# Designing a minibinder against a Morganellaceae phage protein

A tyrosine in a surface loop offers both an aromatic ring and a hydrogen-bonding hydroxyl at this site on the target, a phage protein from Morganellaceae. The sequence shown may be one domain of it, and the binder is a 92-residue miniprotein. All structures and outcomes here come from computation, and no binding has been measured.

Target: MNMTQKTPWNPCQKAIQRVKDPLPIPTECHYCNGDVTIAHHENVFGKAYSKWPWLYICTECRAYVGMHPFTDIPLGTLADKATRNARMSGHRHFEEMRDKIGFERTDAYKFLAKRLGINFRKCHFGWFDIDTCYRAKEICENMIIKRGSNYE

Starting binder: MNEEIEKYINSLIDRILANPEKREIAQRYANEDDDDDDDDYFSDSLKSDLGSYFYKDYRENMGSLDEDDDELGFMEAHFEFFLFYLEERISQ

Computed backbone of the complex, before any changes:
Amino acid sequence: MNMTQKTPWNPCQKAIQRVKDPLPIPTECHYCNGDVTIAHHENVFGKAYSKWPWLYICTECRAYVGMHPFTDIPLGTLADKATRNARMSGHRHFEEMRDKIGFERTDAYKFLAKRLGINFRKCHFGWFDIDTCYRAKEICENMIIKRGSNYE
Amino acid sequence: MNEEIEKYINSLIDRILANPEKREIAQRYANEDDDDDDDDYFSDSLKSDLGSYFYKDYRENMGSLDEDDDELGFMEAHFEFFLFYLEERISQ
Repeated sequence: MNMTQKTPWNPCQKAIQRVKDPLPIPTECHYCNGDVTIAHHENVFGKAYSKWPWLYICTECRAYVGMHPFTDIPLGTLADKATRNARMSGHRHFEEMRDKIGFERTDAYKFLAKRLGINFRKCHFGWFDIDTCYRAKEICENMIIKRGSNYE
Repeated sequence: MNEEIEKYINSLIDRILANPEKREIAQRYANEDDDDDDDDYFSDSLKSDLGSYFYKDYRENMGSLDEDDDELGFMEAHFEFFLFYLEERISQ
């Protein structure tokens, strides 16, 4: 398989088929209604952070999201900096909760999805808006605190 | 940059395949051609086990955080690269 010639404009069809619940390609920014374009990491960050260094980015407010490797399928929804920070913070708390409680990863996501009131298959931090990220973080923090209380 | 990530991913794959229990999970994942049944839960279970290995190891070895603008996105993309390289390694 010759992956060195693939781009978002000529993606790997096998890679596309492996994405089970693909999100639609964003064409308009949900923050500001600006146009969305494909950009290379070097043009946005000054260097590449991935072997698939491509983003969907709003030309006006510069909210962005990466792509599943070798595909043109977004990894999540466009996110501004505050949302990206909240996504990472939520994910860290989720992984900390999972480690401290001893959750299997799938069971932890089911627990989180239930508490968020969303479908388990849509429970991805890269899909969360900022408010959902804050709720996820709080849920995980409360579960960790509850475990600490049980030590007493 | 790209070579450092690839070196890390191959190192992790080496360590997983050297552990018999993890190797079996990886082999089952790589040989799973079907789990398009309507039971996404089973397919997610094998991928989830591999994710548990990846995210814990990545956090300990690569995740000294640091001002990355999209750390979660990069980490998730690297997990998918890990899965891709793992499948290639096992099929050889």

Every mutation is in the binder, and each trial is compared with the best design so far.

## 1. What does Y55R/D68N/F84K do?

Y55 rests on target R105, D68 grazes target Y49, and F84 packs against target F70. The calculation disfavors the combination. R55 only brushes target H91 and E95, N68 finds no steady partner, and K84 lies against target M3 and F70. Trading aromatic rings for positive charges may suit these neighbors poorly. The starting design stays.

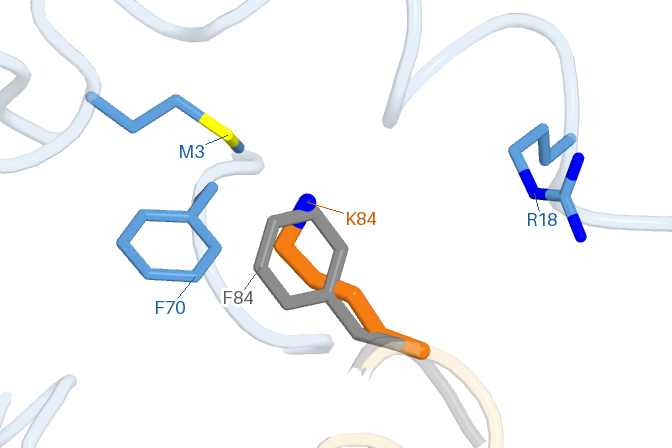
F84K near target M3, R18 and F70, with the old side chain gray, the new one orange and target residues blue. These views use one predicted model apiece and draw its polar contacts as dashes; only those that persist from model to model count as bonds in the text.

## 2. How does R59E/D68E fare?

R59 forms a salt bridge with target D99, while D68 lightly touches target Y49. Predicted stability is about the same, so neither mutation is kept. E59 skims target M88 and R92, and E68 has no lasting contact. The bridge to D99 appears dispensable.

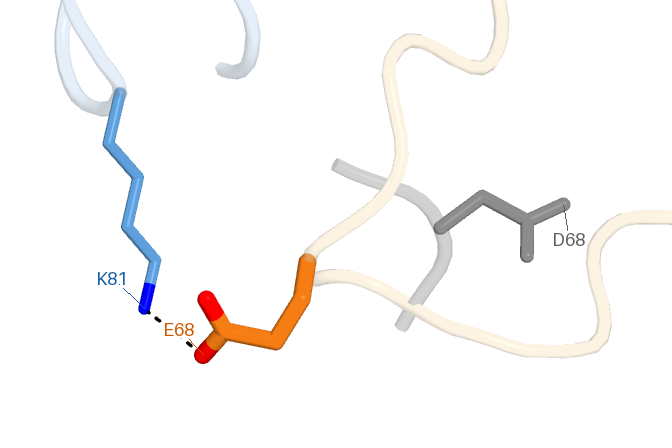
D68E near target K81, with the old binder laid onto the new pose.

## 3. What comes of S43M/A77H?

S43 grazes target K20, and the small A77 just reaches target S50, P69 and L75. The pair is predicted to stabilize the complex and is carried forward.

H77 hydrogen-bonds to target S50 and the backbone of target W52 and M67, while packing against target W52, P69 and L75. M43 makes no steady contact. The likely explanation, though not tested alone, is that histidine fills a partly polar pocket that alanine leaves vacant.

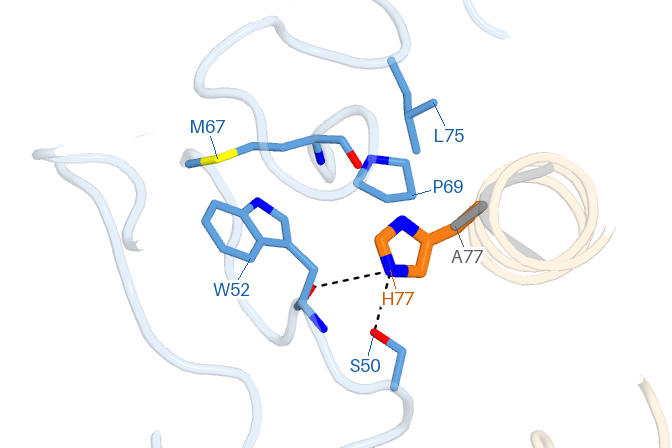
A77H among target S50, W52, M67, P69 and L75.

## 4. What is the effect of E71R/E80D?

E71 lies on target M88 and pairs with target R92. E80 hydrogen-bonds to target H68 and packs against it and target P69. These mutations are disfavored and dropped. R71 still touches M88 but loses the salt bridge, and the shorter D80 keeps its hydrogen bond with less packing. Placing a positive charge near R92 is a plausible cost.

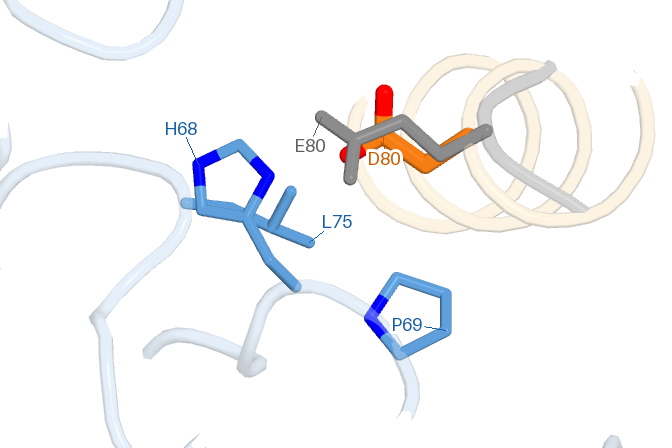
E80D beside target H68, P69 and L75.

## 5. How does the complex respond to M75Q/Y85F?

M75 packs against target H91, and Y85 brushes target K51. The calculation strongly disfavors this pair, and it is discarded. Q75 only grazes target M88, while F85 has no steady partner. A polar amide may be a poor substitute for methionine here, but such small contact changes do not fully explain the drop.

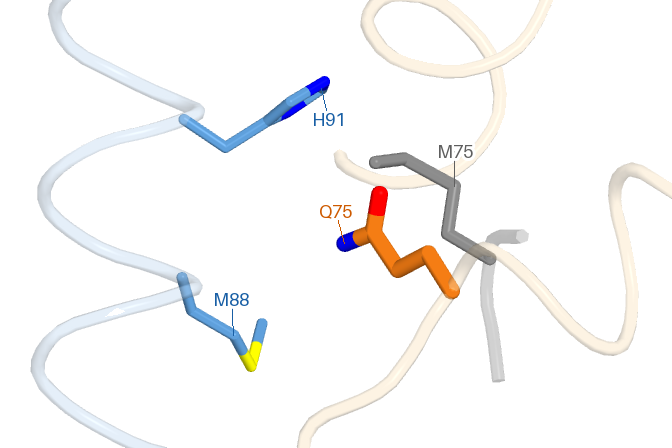
M75Q near target M88 and H91.

## 6. What happens with E6A/S48I/D70E?

E6 forms a salt bridge with target K51, S48 hydrogen-bonds to the backbone of target T106, and D70 sits against target Y64 and R84. The set is predicted to destabilize the complex and is left behind. The binder shifts: I48 packs on target T106 and Y109, A6 loses contact, and E70 skims target M88 and R92. The new packing seemingly cannot offset the losses.

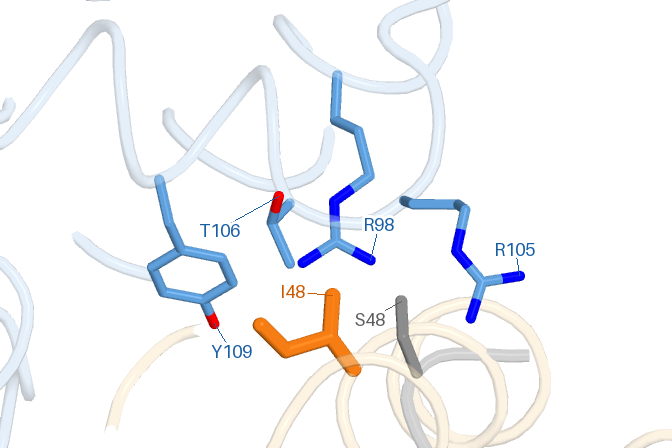
S48I near target R98, R105, T106 and Y109.

## 7. Where does D70Y/E80W lead?

D70 contacts target Y64 and R84, while E80 packs on target H68 and P69 and hydrogen-bonds to the histidine. A large destabilization is predicted, so the best design so far stands. W80 retains those contacts and adds target R18, but Y70 merely grazes target Y49. Losing the fit at position 70, or removing negative charge near target arginines, could be responsible.

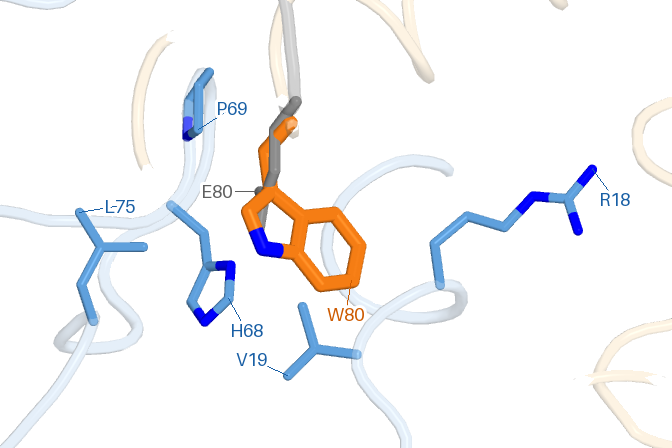
E80W with target R18, V19, H68, P69 and L75.

## 8. What does the calculation make of E67D/H78V?

E67 packs on target Y49, and H78 hydrogen-bonds to that tyrosine's backbone. The pair is heavily disfavored and set aside. D67 barely reaches target R92, V78 has no steady contact, and binder F74 leaves target F45. Valine's side chain cannot hydrogen-bond, and the hold on the Y49 loop probably suffers.

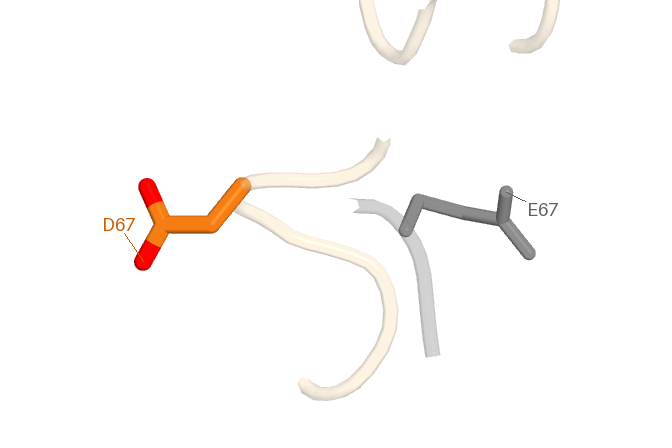
E67D, with the old binder laid onto the new pose and no target residue close enough to draw.

## 9. How does D70G/E76K turn out?

D70 rests against target Y64 and R84, and E76 brushes target G126. The prediction is a less stable complex, and neither mutation is retained. K76 packs on target L75, but G70 only skims target R84, N85 and M88. Binder E71 also loses target M88 and R92, suggesting that glycine may loosen this stretch.

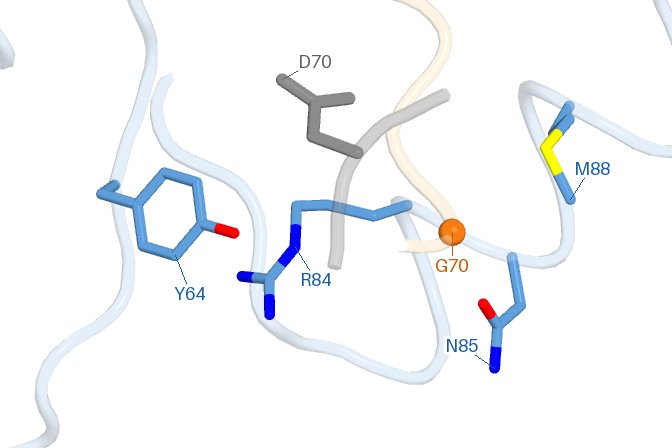
D70G near target Y64, R84, N85 and M88.

## 10. What follows from L65H/D66V?

L65 has no steady target contact, and D66 grazes target Y49. The calculation favors this pair, which joins the best design so far.

V66 packs against target Y49, and H65 lightly touches it. Nearby, binder E67 gains packing on target F45, and binder D70 a hydrogen bond to target Y64. A nonpolar valine plausibly suits the tyrosine ring better than a carboxylate does, although histidine may contribute too.

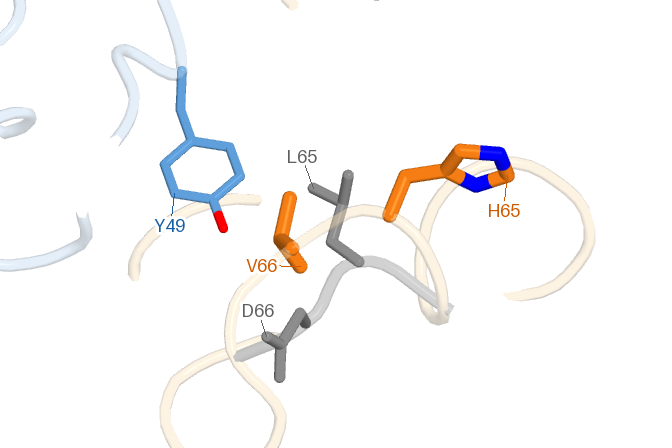
D66V and L65H beside target Y49, with the old binder laid onto the new pose.

## 11. What results from E67D/D70G/E87D?

E67 packs on target F45 and Y49 and hydrogen-bonds to the latter. D70 hydrogen-bonds to target Y64 and touches target R84, while E87 pairs with target R18. The trio is predicted to destabilize the complex greatly and is rejected. Neither new aspartate holds a partner, and G70 only brushes Y64 and R84. Shortening all three side chains probably removes too much reach at once.

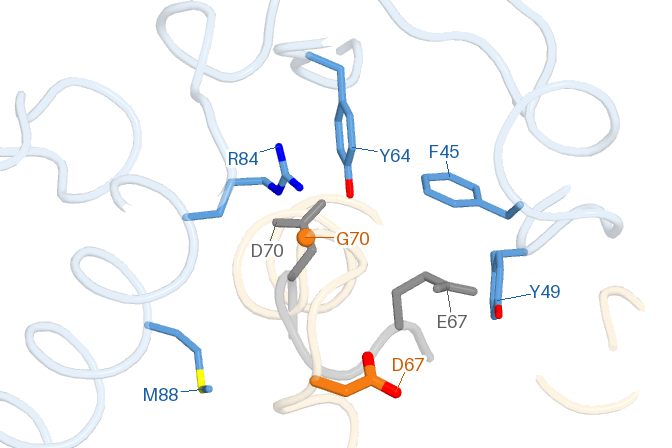
D70G and E67D with target F45, Y49, Y64, R84 and M88.

## 12. What difference does Y53E/F74I make?

Y53 has no steady target partner, whereas F74 packs on target F45 and Y49. The calculation shows no clear preference, and the pair is not adopted. E53 likewise makes no steady contact, and I74 packs on the same aromatic residues. Position 74 apparently can do without a ring of its own.

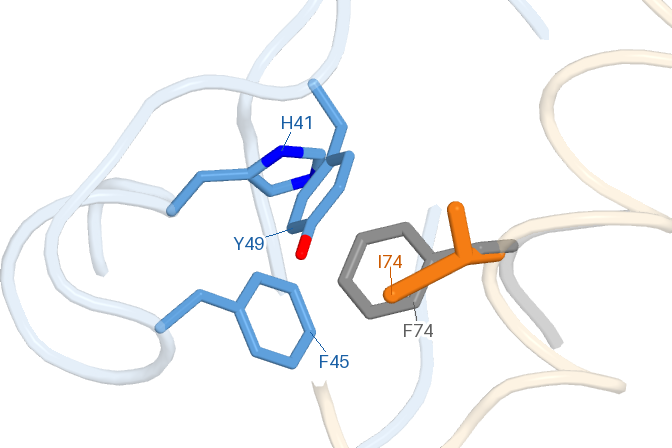
F74I near target H41, F45 and Y49.

## 13. How does S48A/F81L/F84Y compare?

S48 touches target R105, F81 spans target S50, K51, W52, P69 and F70, and F84 lies on target F70. Predicted stability hardly moves, so the design stays as it is. A48 and Y84 keep their predecessors' partners, while L81 retains only P69 and F70. Nonpolar cover over those residues may be what matters at position 81.

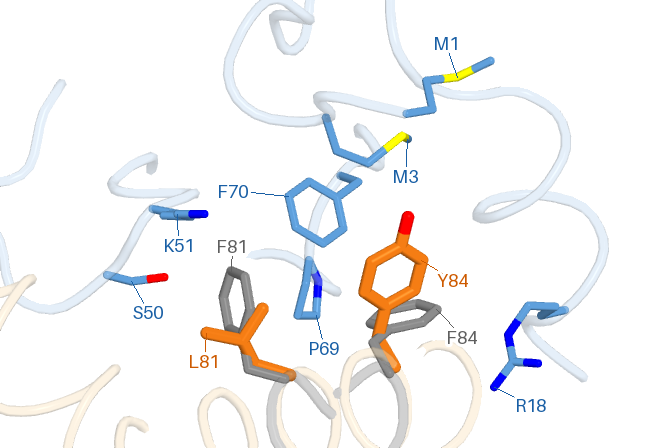
F81L and F84Y with target M1, M3, R18, S50, K51, P69 and F70.

## 14. What changes with R59K/E67Q/H77Q?

R59 hydrogen-bonds to target H91 but lies near the like-charged target R92. E67 contacts target F45 and Y49, and H77 occupies the pocket by target S50, W52 and M67. The set is neither favored nor disfavored, and is not kept. K59 and Q67 lose steady contact, while Q77 preserves histidine's hydrogen bonds. Since E67's contacts can go without clear cost, their loss alone may not explain the E67D trials.

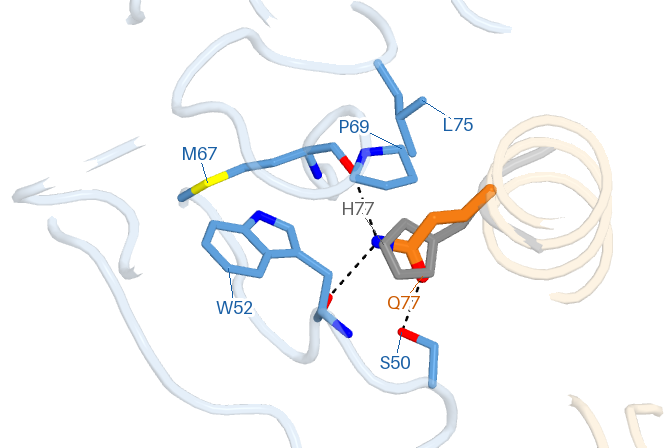
H77Q among target S50, W52, M67, P69 and L75.

## 15. What does D40E/D69E/F74M bring?

D40 pairs with target K20, D69 touches target K81 and pairs with target R84, and F74 packs on target F45 and Y49. The calculation disfavors the set, and it goes no further. The longer acids switch salt bridges, E40 to target R121 and E69 to K81, while M74 adds target H41. Binder V66, E67 and D70 all lose contacts, so the loop carrying them may be displaced.

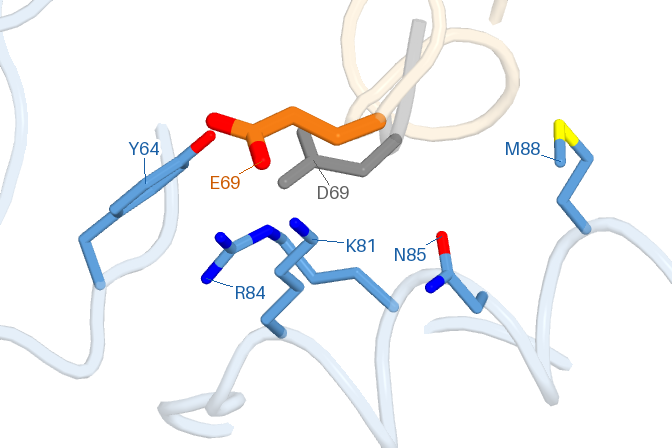
D69E near target Y64, K81, R84, N85 and M88.

## 16. What about R59K/H77Q?

R59 contacts target H91 and R92, and H77 hydrogen-bonds to target S50 and the backbone of target W52 and M67. The complex is predicted to be about as stable as before, and the existing residues remain. K59 again lacks a partner. Q77 keeps the hydrogen bonds and packs on target P69 and L75, though not W52, suggesting that an amide can stand in for the ring.

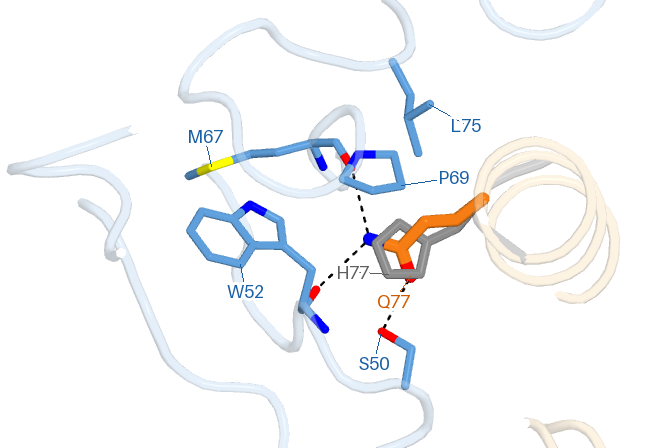
H77Q with target S50, W52, M67, P69 and L75.

## 17. How does M1Y/E87D perform?

Binder M1 packs on target K47, and E87 forms a salt bridge with target R18. Destabilization is predicted, and both mutations are dropped. Y1 lies on target S50 and K51 instead, D87 keeps its bridge, and binder D40 loses its bridge to target K20. The contacts offer no clear cause.

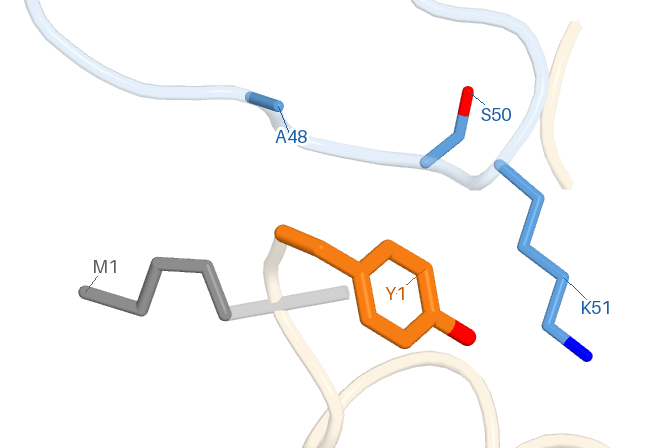
M1Y near target A48, S50 and K51, with the old binder laid onto the new pose.

## 18. What is the result of N2V/M43D/S45V?

N2 rests on target S50 and K51, M43 has no steady partner, and S45 grazes target T106. The calculation favors the trio, and it is kept.

V2 packs on target A48 and S50, while V45 makes no steady contact. D43 forms a salt bridge with target R121 and hydrogen-bonds to target H124. An acid probably suits this basic patch better than methionine, though the valines may also help.

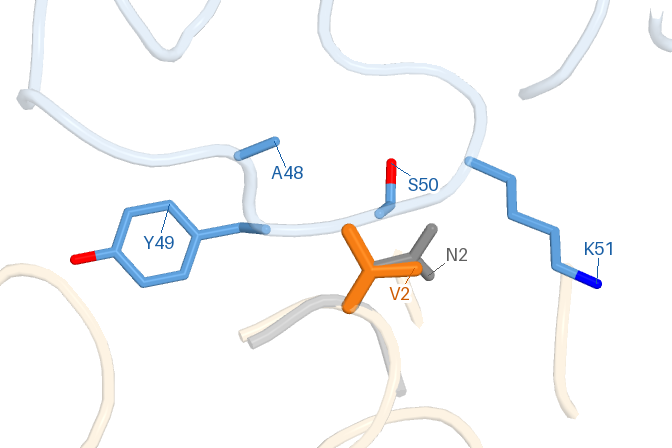
N2V beside target A48, Y49, S50 and K51.

## Which design comes out best?

The best overall carries N2V/M43D/S45V/L65H/D66V/A77H. It is strongly favored over the starting design, and its interface is predicted with confidence.

Final binder: MVEEIEKYINSLIDRILANPEKREIAQRYANEDDDDDDDDYFDDVLKSDLGSYFYKDYRENMGSHVEDDDELGFMEHHFEFFLFYLEERISQ

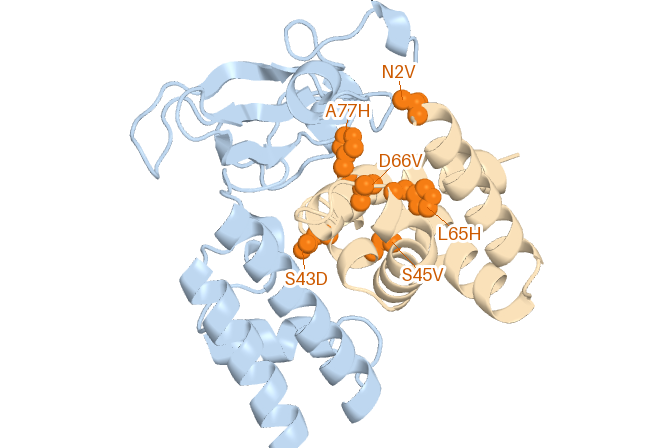
The final complex, with the target pale blue, the binder pale orange and side chains that differ from the start as orange spheres.

## What does this target want from a binder?

The predictions favor a close fit around target Y49, with nonpolar packing from binder V66 and F74 and a backbone hydrogen bond from binder H78. In the neighboring pocket, binder position 77 is best served by a side chain that both packs and hydrogen-bonds, either histidine or glutamine. Isoleucine appears tolerated at binder position 74, as does leucine at 81, over target P69 and F70.

Around these, the modeled interface sets acids against basic target residues: binder D43 with R121, D69 with R84, E71 with R92 and E87 with R18. Binder D70 and E80 hydrogen-bond to target Y64 and H68, and binder L72 packs on target R87, M88 and H91.

The calculations argue against replacing binder D70, E80 or H78, shortening E67 or E87, putting a positive charge at 71, or introducing M75Q. Each was tested only alongside other mutations, so these cautions remain inferences.